# Designing a nanobody against a BolA family protein from Dictyostelia

Target, the BolA family protein: MQRSFKSLSSLGNQYLKRSFSTASDDAKGNKIRSLLVDQLKPISLDVIDMSGGCGSMYRIDIVSEEFKGKSILNQHRQVNSILKDVIPSLHGLTLNTKAPSTQE

Starting nanobody, numbered sequentially along the chain: QVQLQESGGGLVQPGGSLRLSCAASGLISDLNIMSWYRQAPGKERELVATTISVSGRTQYADSVKGRFTISRDNAKNTVSLQMNSLKPEDTAVYYCNLLSMRGTRLEAYWGQGTQVTVSS

The two are predicted to dock like this:
């Protein structure tokens, strides 16, 4: 039982500390990462569970050539389309999308 | 620590063929992108071919379509580039690139390059 190694036995403390998942335990985050890598071939990607491991709130930072020439709104629409089957299970999603700098 | 080792470059006549290989060592994610880039003297580095681990999807620069084929061996984390019908304009240093998930973030690794020279 999980309580056997983290017991707070005195004074009837009934709080359970929320466990943080490793990246290997973050199934929804991994699905998001797989979809974005496959469809947008990003040069930079960070997908962060903002819900303490519950998989209900994410921040996505992504840089992709696919965003060149698109408004921020259209970049976000593209991401939302790719994630259409994941978004209904989320309570929150923050997107930071960028096209790469073309400076050599 | 991830390291990339390229091989297979050399001198070849126009119309000839070469096969480049890139082996990735170290811990890499099942979710990765492996690519070949090239850089000719005085020019910017350009993407040549890309393969994505999860889907196996490939993409090629227009200048090499139909002549070059990218392939990967997932068991060995090795990517190859078969280059046929080589032209003098294919002369460049060819670089292997790996983008691999590490934690929540995608990280980039580069090889040192291998010279390909197409000359009569």
């Amino acid at each position: 039982m999980q309580r056997s190694f983290k017991s707070l036995s005195s004074l009837g403390n009934q709080y359970l500390k929320r466990s943080f998942s490793t990246a290997s335990d973050d199934a929804k985050g991994n699905k998001i990462r797989s979809l974005l890598v496959d469809q947008l071939k990003p040069i930079s990607l960070d997908v962060i569970d903002m819900s303490g491991g519950c998989g209900s709130m994410y921040r996505i930072d992504i840089v992709s050539e696919e965003f060149k020439g698109k408004s921020i709104l259209n970049q976000h629409r593209q991401v939302n389309s790719i994630l259409k089957d994941v978004i209904p299970s989320l309570h929150g999603l923050t997107l930071n999308t960028k096209a790469p700098s073309t400076q050599e | 620590q991830v390291q990339l080792q390229e091989s297979g470059g050399g001198l070849v006549q126009p119309g000839g063929s070469l096969r480049l290989s890139c082996a990735a060592s170290g811990l890499i994610s099942d979710l990765n992108i492996m690519s070949w880039y090239r850089q000719a003297p005085g020019k910017e580095r350009e993407l040549v071919a890309t393969t994505i681990s999860v889907s196996g999807r490939t993409q090629y620069a227009d200048s090499v379509k139909g002549r070059f084929t990218i392939s990967r061996d997932n068991a060995k984390n090795t990517v190859s580039l078969q280059m046929n019908s080589l032209k003098p304009e294919d002369t460049a240093v060819y670089y292997c690139n790996l983008l691999s998930m590490r934690g929540t973030r995608l990280e980039a690794y580069w090889g040192q390059g291998t010279q390909v020279t197409v000359s009569s």

All structures and binding outcomes described here are computed predictions, not laboratory measurements.

## 1. Arg57 to Thr

Arg57, in the binder's CDR2, rests against the target's Asp38 and forms a salt bridge with it. With Thr in its place, the variant comes out behind in the prediction, and the starting design remains the running best. Thr57 only grazes Asp38, probably because it is too short to reach properly, and it has no charge to offer.

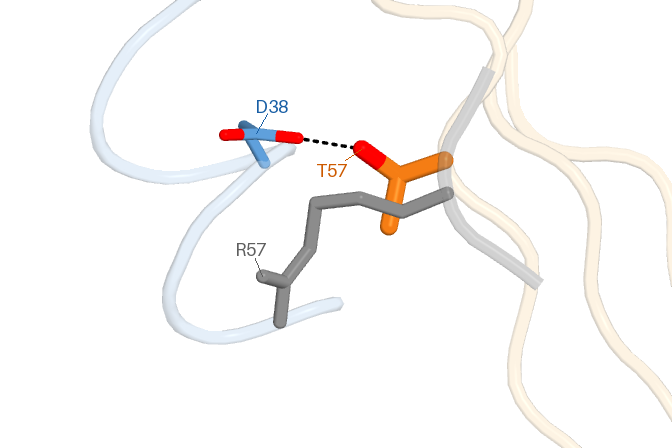
Arg57 to Thr near Asp38, with the old side chain in gray, the new one in orange and target residues in blue. Throughout, dashed lines are the polar contacts of just the one model drawn; the text follows the consensus of the predictions, so the two can differ.

## 2. Gly103 to Asp

Gly103, in the binder's CDR3, makes only glancing contact with the target's Arg33. Changing it to Asp is expected to hurt badly, and the replacement is dropped. No reliable binding arrangement emerges, so contacts cannot explain the result. The loop may need a backbone shape that glycine adopts more easily.

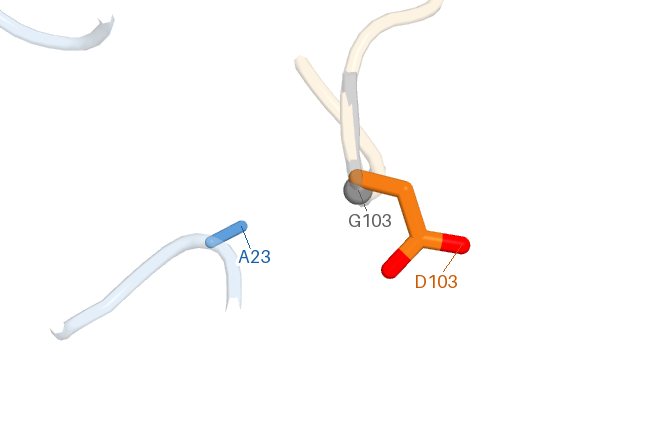
Gly103 to Asp, overlaid on the earlier design's pose, with the target's Ala23 drawn.

## 3. Ile52 to Thr and Val54 to Ile

In CDR2, Ile52 lies against the target's Asp38 and Lys41, while Val54 just brushes the target's Ser34 and Asp38. The pair comes out ahead in the prediction and becomes the running best.

Thr52 keeps both contacts and adds a hydrogen bond to Asp38, and the longer Ile54 settles against Ser34 and Asp38. The binder's Ser55 also gains a backbone hydrogen bond to Asp38. A hydroxyl plausibly suits this acidic neighbor better than a hydrocarbon does, though this variant cannot separate the two replacements.

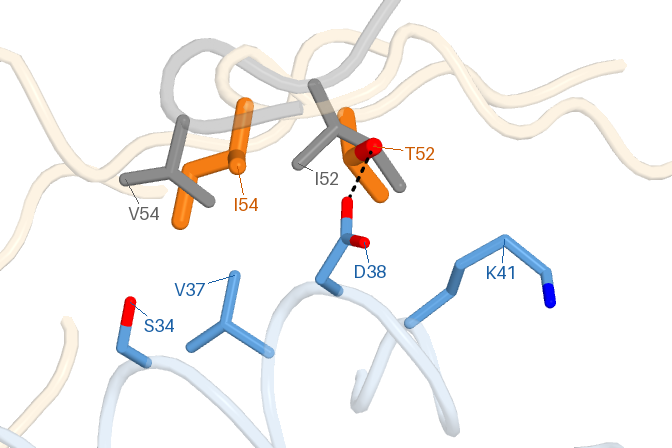
Ile52 to Thr and Val54 to Ile, beside the target's Ser34, Val37, Asp38 and Lys41.

## 4. Arg57 to Lys and Arg105 to Lys

The binder's Arg57 bonds to the target's Asp38 through both charge and backbone, and touches Gln39. Arg105, in CDR3, forms a salt bridge with the target's Asp46. The double lysine variant comes out level in the prediction, so both arginines stay.

Both salt bridges disappear, but each lysine still lies against its aspartate, and Lys57 hydrogen-bonds to Gln39. A long, positive side chain may be enough at these sites.

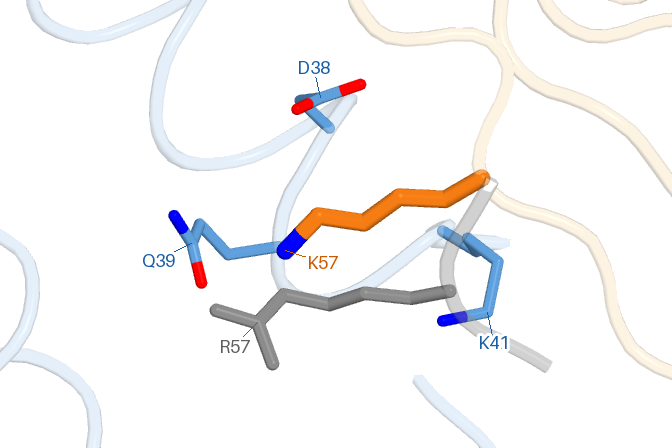
Arg57 to Lys, with the target's Asp38, Gln39 and Lys41.

## 5. Leu31 to Phe and Thr52 to Arg

Leu31, in CDR1, sits on the target helix at Arg33, Ser34 and Val37. The binder's Thr52 hydrogen-bonds to the target's Asp38 and touches Lys41. This variant falls far behind in the prediction and is discarded.

It finds no dependable position on the target. Both new side chains are larger and could crowd the helix, and Arg52 would bring positive charge near Lys41, but either replacement could be responsible.

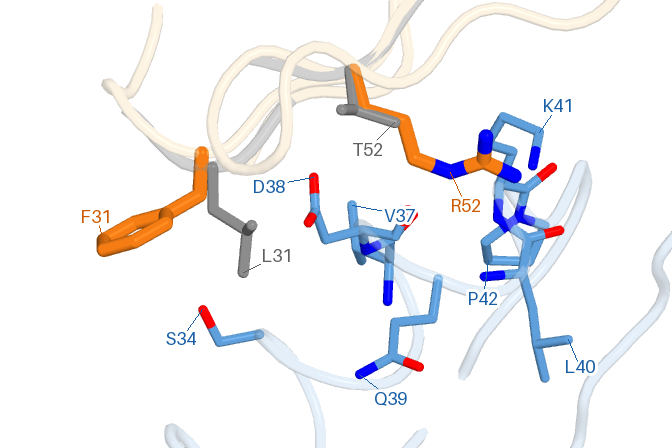
Leu31 to Phe and Thr52 to Arg, overlaid on the earlier pose beside target residues Ser34 and Val37 through Pro42.

## 6. Ile33 to Leu and Ile54 to Thr

Ile33, in CDR1, contacts the target's Val37, Lys41 and Pro42, and the binder's Ile54 contacts Ser34 and Asp38. Together the replacements are expected to hurt severely, and neither is kept.

The modelled complex is too uncertain to inspect. Leu branches at a different carbon from Ile, while Thr is smaller and more polar, so either might disturb the fit against the helix.

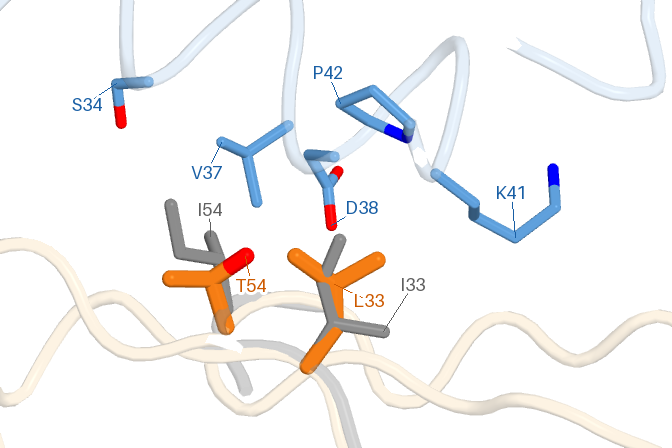
Ile33 to Leu and Ile54 to Thr, overlaid on the earlier pose near the target's Ser34, Val37, Asp38, Lys41 and Pro42.

## 7. Leu31 to Ile

The binder's Leu31 covers the target's Arg33, Ser34 and Val37. Swapping it for its isomer is expected to help, and Ile31 enters the running best.

Ile31 touches the same residues. Elsewhere, contact with the target's Pro42 passes from the binder's Ile33 to Leu106, and Arg57 loses its salt bridge to Asp38. These shifts do not clearly explain the gain. Branching nearer the backbone may simply seat CDR1 better.

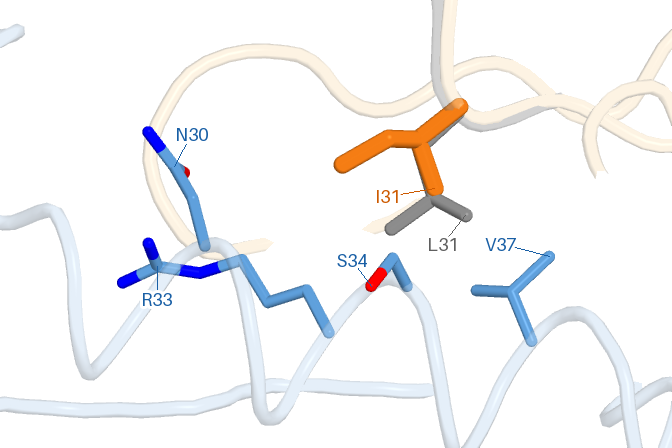
Leu31 to Ile, with the old binder overlaid on the new pose, beside the target's Asn30, Arg33, Ser34 and Val37.

## 8. Leu99 to Arg

Leu99, in CDR3, scarcely reaches the target's Pro42 and Ile43. The Arg variant comes out ahead in the prediction and takes over as the running best.

Arg99 lies against Ile43 and hydrogen-bonds to the backbone of the target's Lys41 and Pro42. The binder's Arg57 also recovers its salt bridge. Loops often expose backbone carbonyls, and arginine has the length and the donors to reach them, which likely explains the improvement.

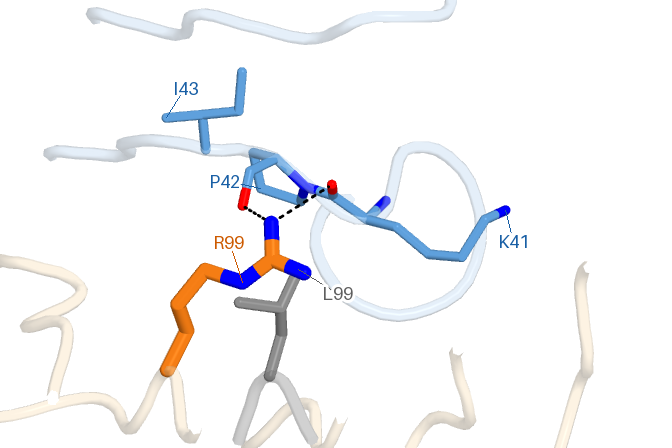
Leu99 to Arg, with the target's Lys41, Pro42 and Ile43.

## 9. Ser55 to Asn and Arg99 to Met

Ser55, in CDR2, hydrogen-bonds to the target's Asp38 through both side chain and backbone. The binder's Arg99 holds the backbone of Lys41 and Pro42 and touches Ile43. The prediction puts this variant far behind, so the running best stands.

Asn55 preserves the bonds to Asp38. Met99 still touches Ile43 but has no side-chain donor for the loop backbone. That loss is a plausible cause, although Asn55 may contribute, and the binder's Arg57 also loses its bond to the Asp38 backbone.

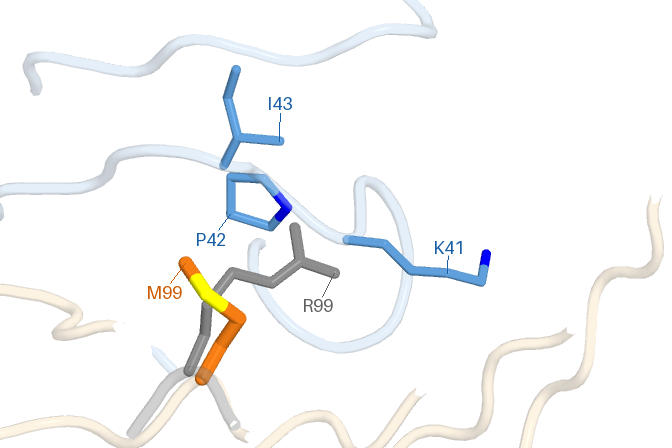
Arg99 to Met, with the target's Lys41, Pro42 and Ile43.

## 10. Met101 to Glu

Met101, in CDR3, leans on the target's Arg33. Glu here is expected to hurt greatly and is not carried forward.

Glu101 does form a salt bridge with Arg33, but the binder's Ile31 loses contact with that residue. The contacts alone do not account for so large a drop. Placing a carboxylate near the target's hydrophobic Val37 and Leu45 may cost more than the charge pair returns.

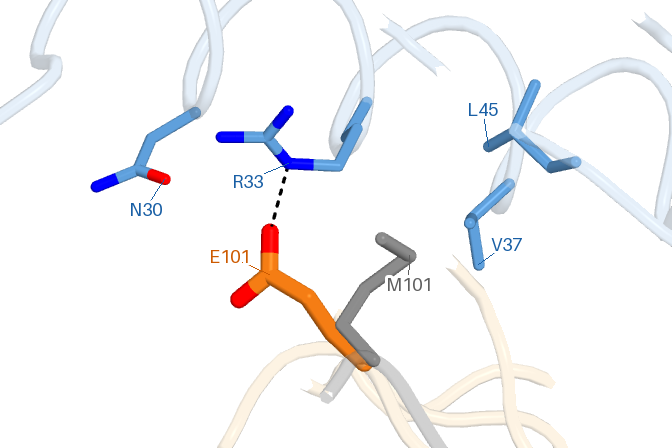
Met101 to Glu, with the target's Asn30, Arg33, Val37 and Leu45.

## 11. Thr52 to Asn

The binder's Thr52 hydrogen-bonds to the target's Asp38 and fits against both Asp38 and Lys41. Asn comes out behind in the prediction, and Thr52 is retained.

Asn52 keeps the hydrogen bond but gives up the close packing, and the binder's Ser55 loses its backbone bond to Asp38. A new bond from the binder's Gln59 to Lys41 apparently does not compensate. The site seems to favor threonine's combination of hydroxyl and methyl.

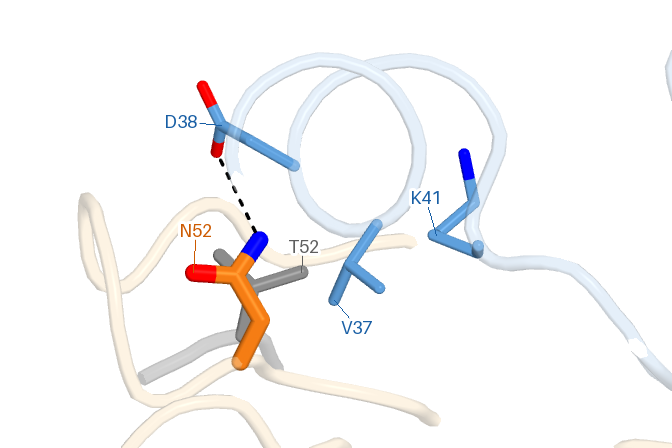
Thr52 to Asn, with the target's Val37, Asp38 and Lys41.

## 12. Arg57 to Trp

The binder's Arg57 makes a salt bridge with the target's Asp38 and a hydrogen bond to its backbone. Trp is expected to hurt, leaving the running best unchanged.

Trp57 rests on the target's Lys41 and makes neither bond. Like Thr, it is uncharged and fails to engage Asp38, which suggests that bulk cannot stand in for a long, basic side chain.

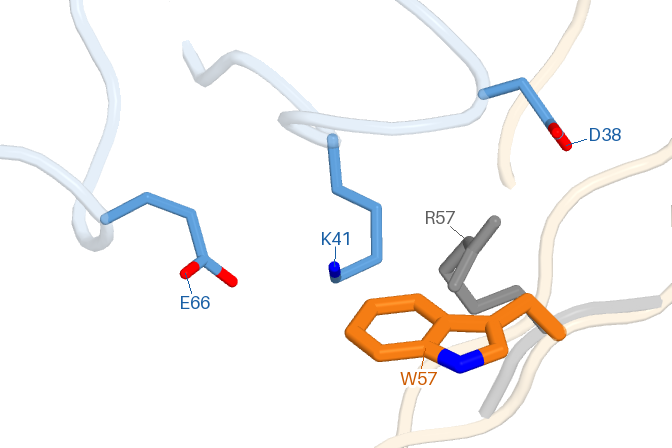
Arg57 to Trp, with the old binder overlaid on the new pose, near the target's Asp38, Lys41 and Glu66.

## 13. Ile33 to Leu and Leu106 to Lys

The binder's Ile33 touches the target's Val37 and Lys41. Leu106, in CDR3, nestles against the target's Pro42 and Leu45 and pairs backbone to backbone with Leu45. The variant ends up far behind in the prediction and is set aside.

No trustworthy complex is obtained. Lys106 would put a charge on a hydrophobic patch, but Leu33 also appeared in variant 6, which fared similarly, so the cause remains open.

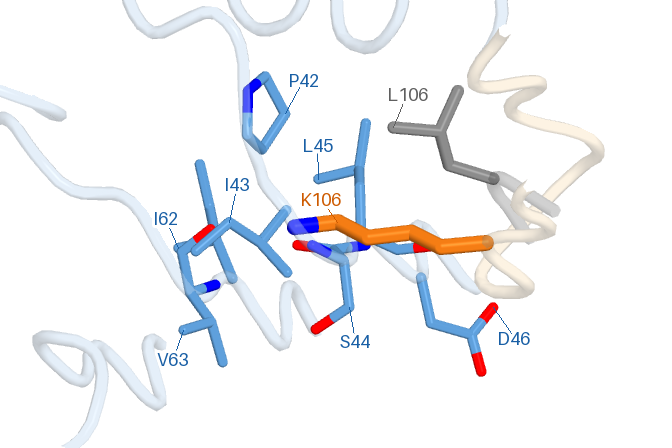
Leu106 to Lys, overlaid on the earlier pose, with target residues Pro42 through Asp46, Ile62 and Val63.

## 14. Ser55 to Asp

The binder's Ser55 offers both its hydroxyl and its backbone to the target's Asp38. With Asp here, the design comes out behind in the prediction, so Ser55 stays.

The backbone bond survives, but the side-chain bond gives way to two negative charges close together. The binder's Arg57 also lets go of the Asp38 backbone. Repulsion and the missing donor are the likely causes.

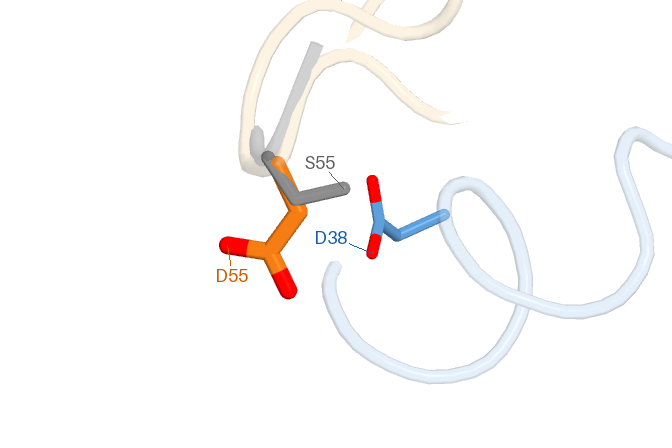
Ser55 to Asp, next to the target's Asp38.

## 15. Thr104 to Ala and Leu106 to Tyr

Thr104, in CDR3, hydrogen-bonds to the target's Asp46, touches Val47 and pairs with its backbone. The binder's Leu106 contacts Pro42 and Leu45 and pairs with the Leu45 backbone. These replacements are expected to hurt heavily and are not adopted.

Ala104 merely skims the target's Arg33. Tyr106 spreads over Val37 and Pro42 through Leu45 and bonds to the Pro42 backbone. Both backbone pairings vanish, so CDR3 has probably come away from the target strand.

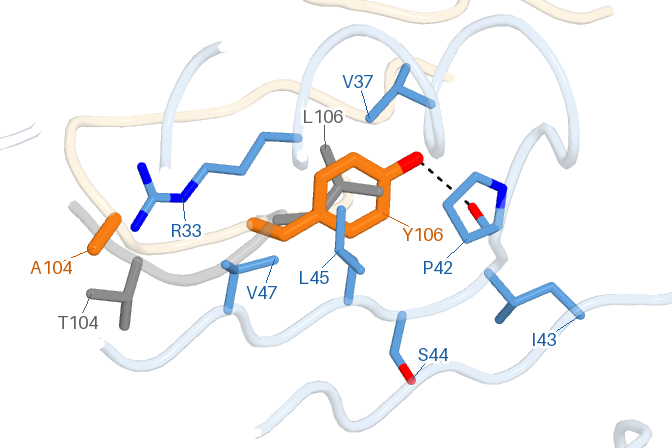
Thr104 to Ala and Leu106 to Tyr, with the target's Arg33, Val37, Pro42 through Leu45, and Val47.

## 16. Ser55 to Thr and Ser100 to Ala

The binder's Ser55 hydrogen-bonds to the target's Asp38, while Ser100, in CDR3, has no lasting contact with the target. The pair is expected to make little difference, and the running best keeps both serines.

Thr55 maintains the bonds and adds some packing against Asp38, and Ala100 likewise has no steady partner. Preserving the hydroxyl at position 55 probably explains the tolerance.

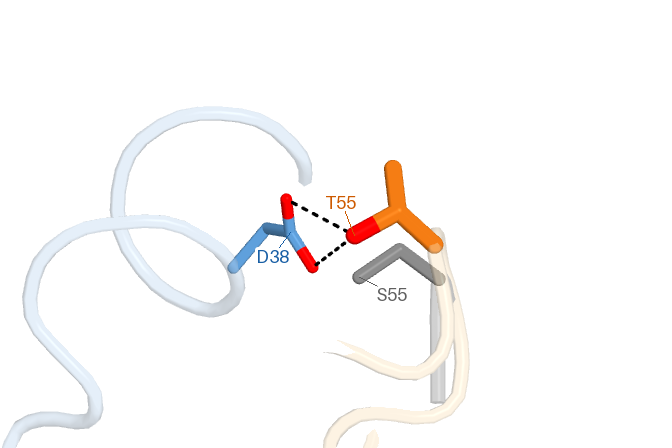
Ser55 to Thr, next to the target's Asp38.

## 17. Leu106 to Tyr

The binder's Leu106 sits against the target's Pro42 and Leu45, with its backbone bonded to that of Leu45. On its own, Tyr comes out far behind in the prediction, and Leu106 remains.

Tyr106 again touches more of the target and bonds to the Pro42 backbone, but loses the pairing with Leu45. The binder's Arg99 trades its bonds to Lys41 and Pro42 for one to the Ile43 backbone. The ring seems too large for this site, and it could by itself account for the drop in variant 15.

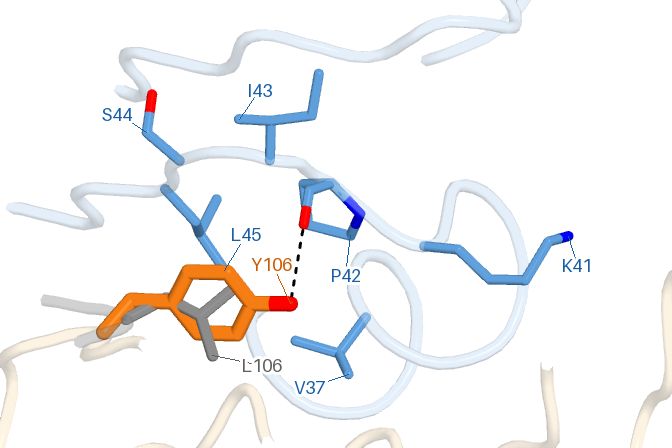
Leu106 to Tyr, with the target's Val37 and Lys41 through Leu45.

## 18. Ile54 to Val

The binder's Ile54 now lies against the target's Val37 and Asp38. Returning to Val leaves the prediction about even, so Ile54 is kept.

Val54 contacts Ser34 and Asp38, and either branched hydrophobic residue appears adequate. This points to Thr52 as the main source of the gain in variant 3, although the surrounding design has since changed.

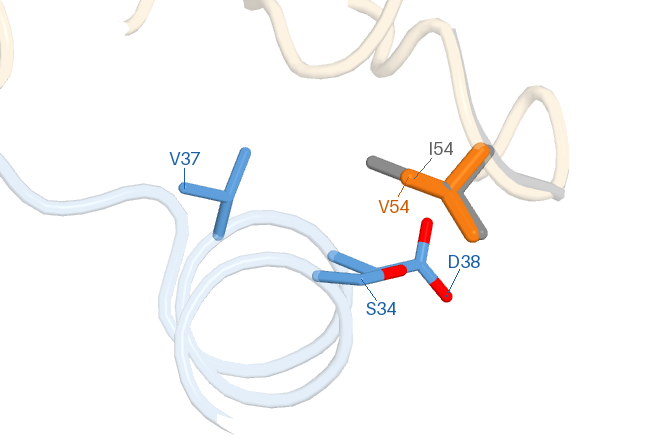
Ile54 to Val, with the target's Ser34, Val37 and Asp38.

## The best design

Variant 8 is the best overall, combining Leu31 to Ile, Ile52 to Thr, Val54 to Ile and Leu99 to Arg. It comes out far ahead of the starting design in the prediction, with a confidently modelled interface.

Final sequence: QVQLQESGGGLVQPGGSLRLSCAASGLISDINIMSWYRQAPGKERELVATTTSISGRTQYADSVKGRFTISRDNAKNTVSLQMNSLKPEDTAVYYCNLRSMRGTRLEAYWGQGTQVTVSS

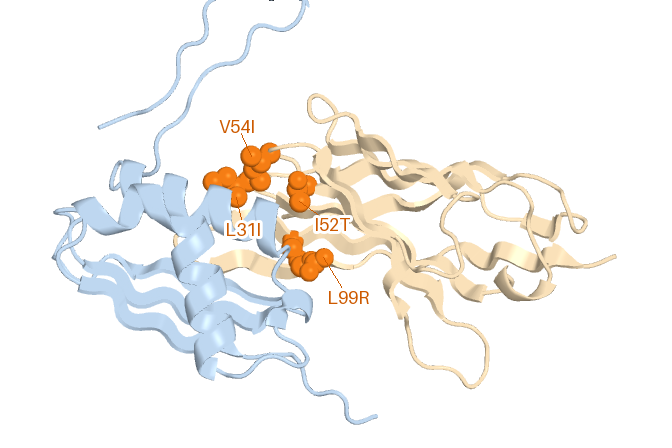
The final complex, with the target in pale blue, the binder in pale orange and side chains that differ from the start as orange spheres.

## What this target wants from a binder

Around the target's Asp38, the predictions favor hydrogen-bond donors in CDR2: Thr at 52, Ser or Thr at 55, and Arg, or possibly Lys, at 57. Ile or Val serves at 54. An acid at 55, Asn at 52, and Thr or Trp at 57 are disfavored.

On the helix face formed by the target's Arg33, Ser34 and Val37, they favor hydrophobic side chains, namely the binder's Ile31, Ile33 and Met101. Acids at binder positions 101 and 103 are best avoided, even with Arg33 nearby.

Along the target's loop and strand from Lys41 to Val47, they favor bonds to the backbone. The binder's Arg99 reaches the loop, Thr104 and Leu106 pair with the strand, and a basic residue at 105 faces Asp46. Gly103 and Leu106 are worth preserving, since the extra contacts of a bulkier residue at 106 are not predicted to make up for the backbone bonds lost.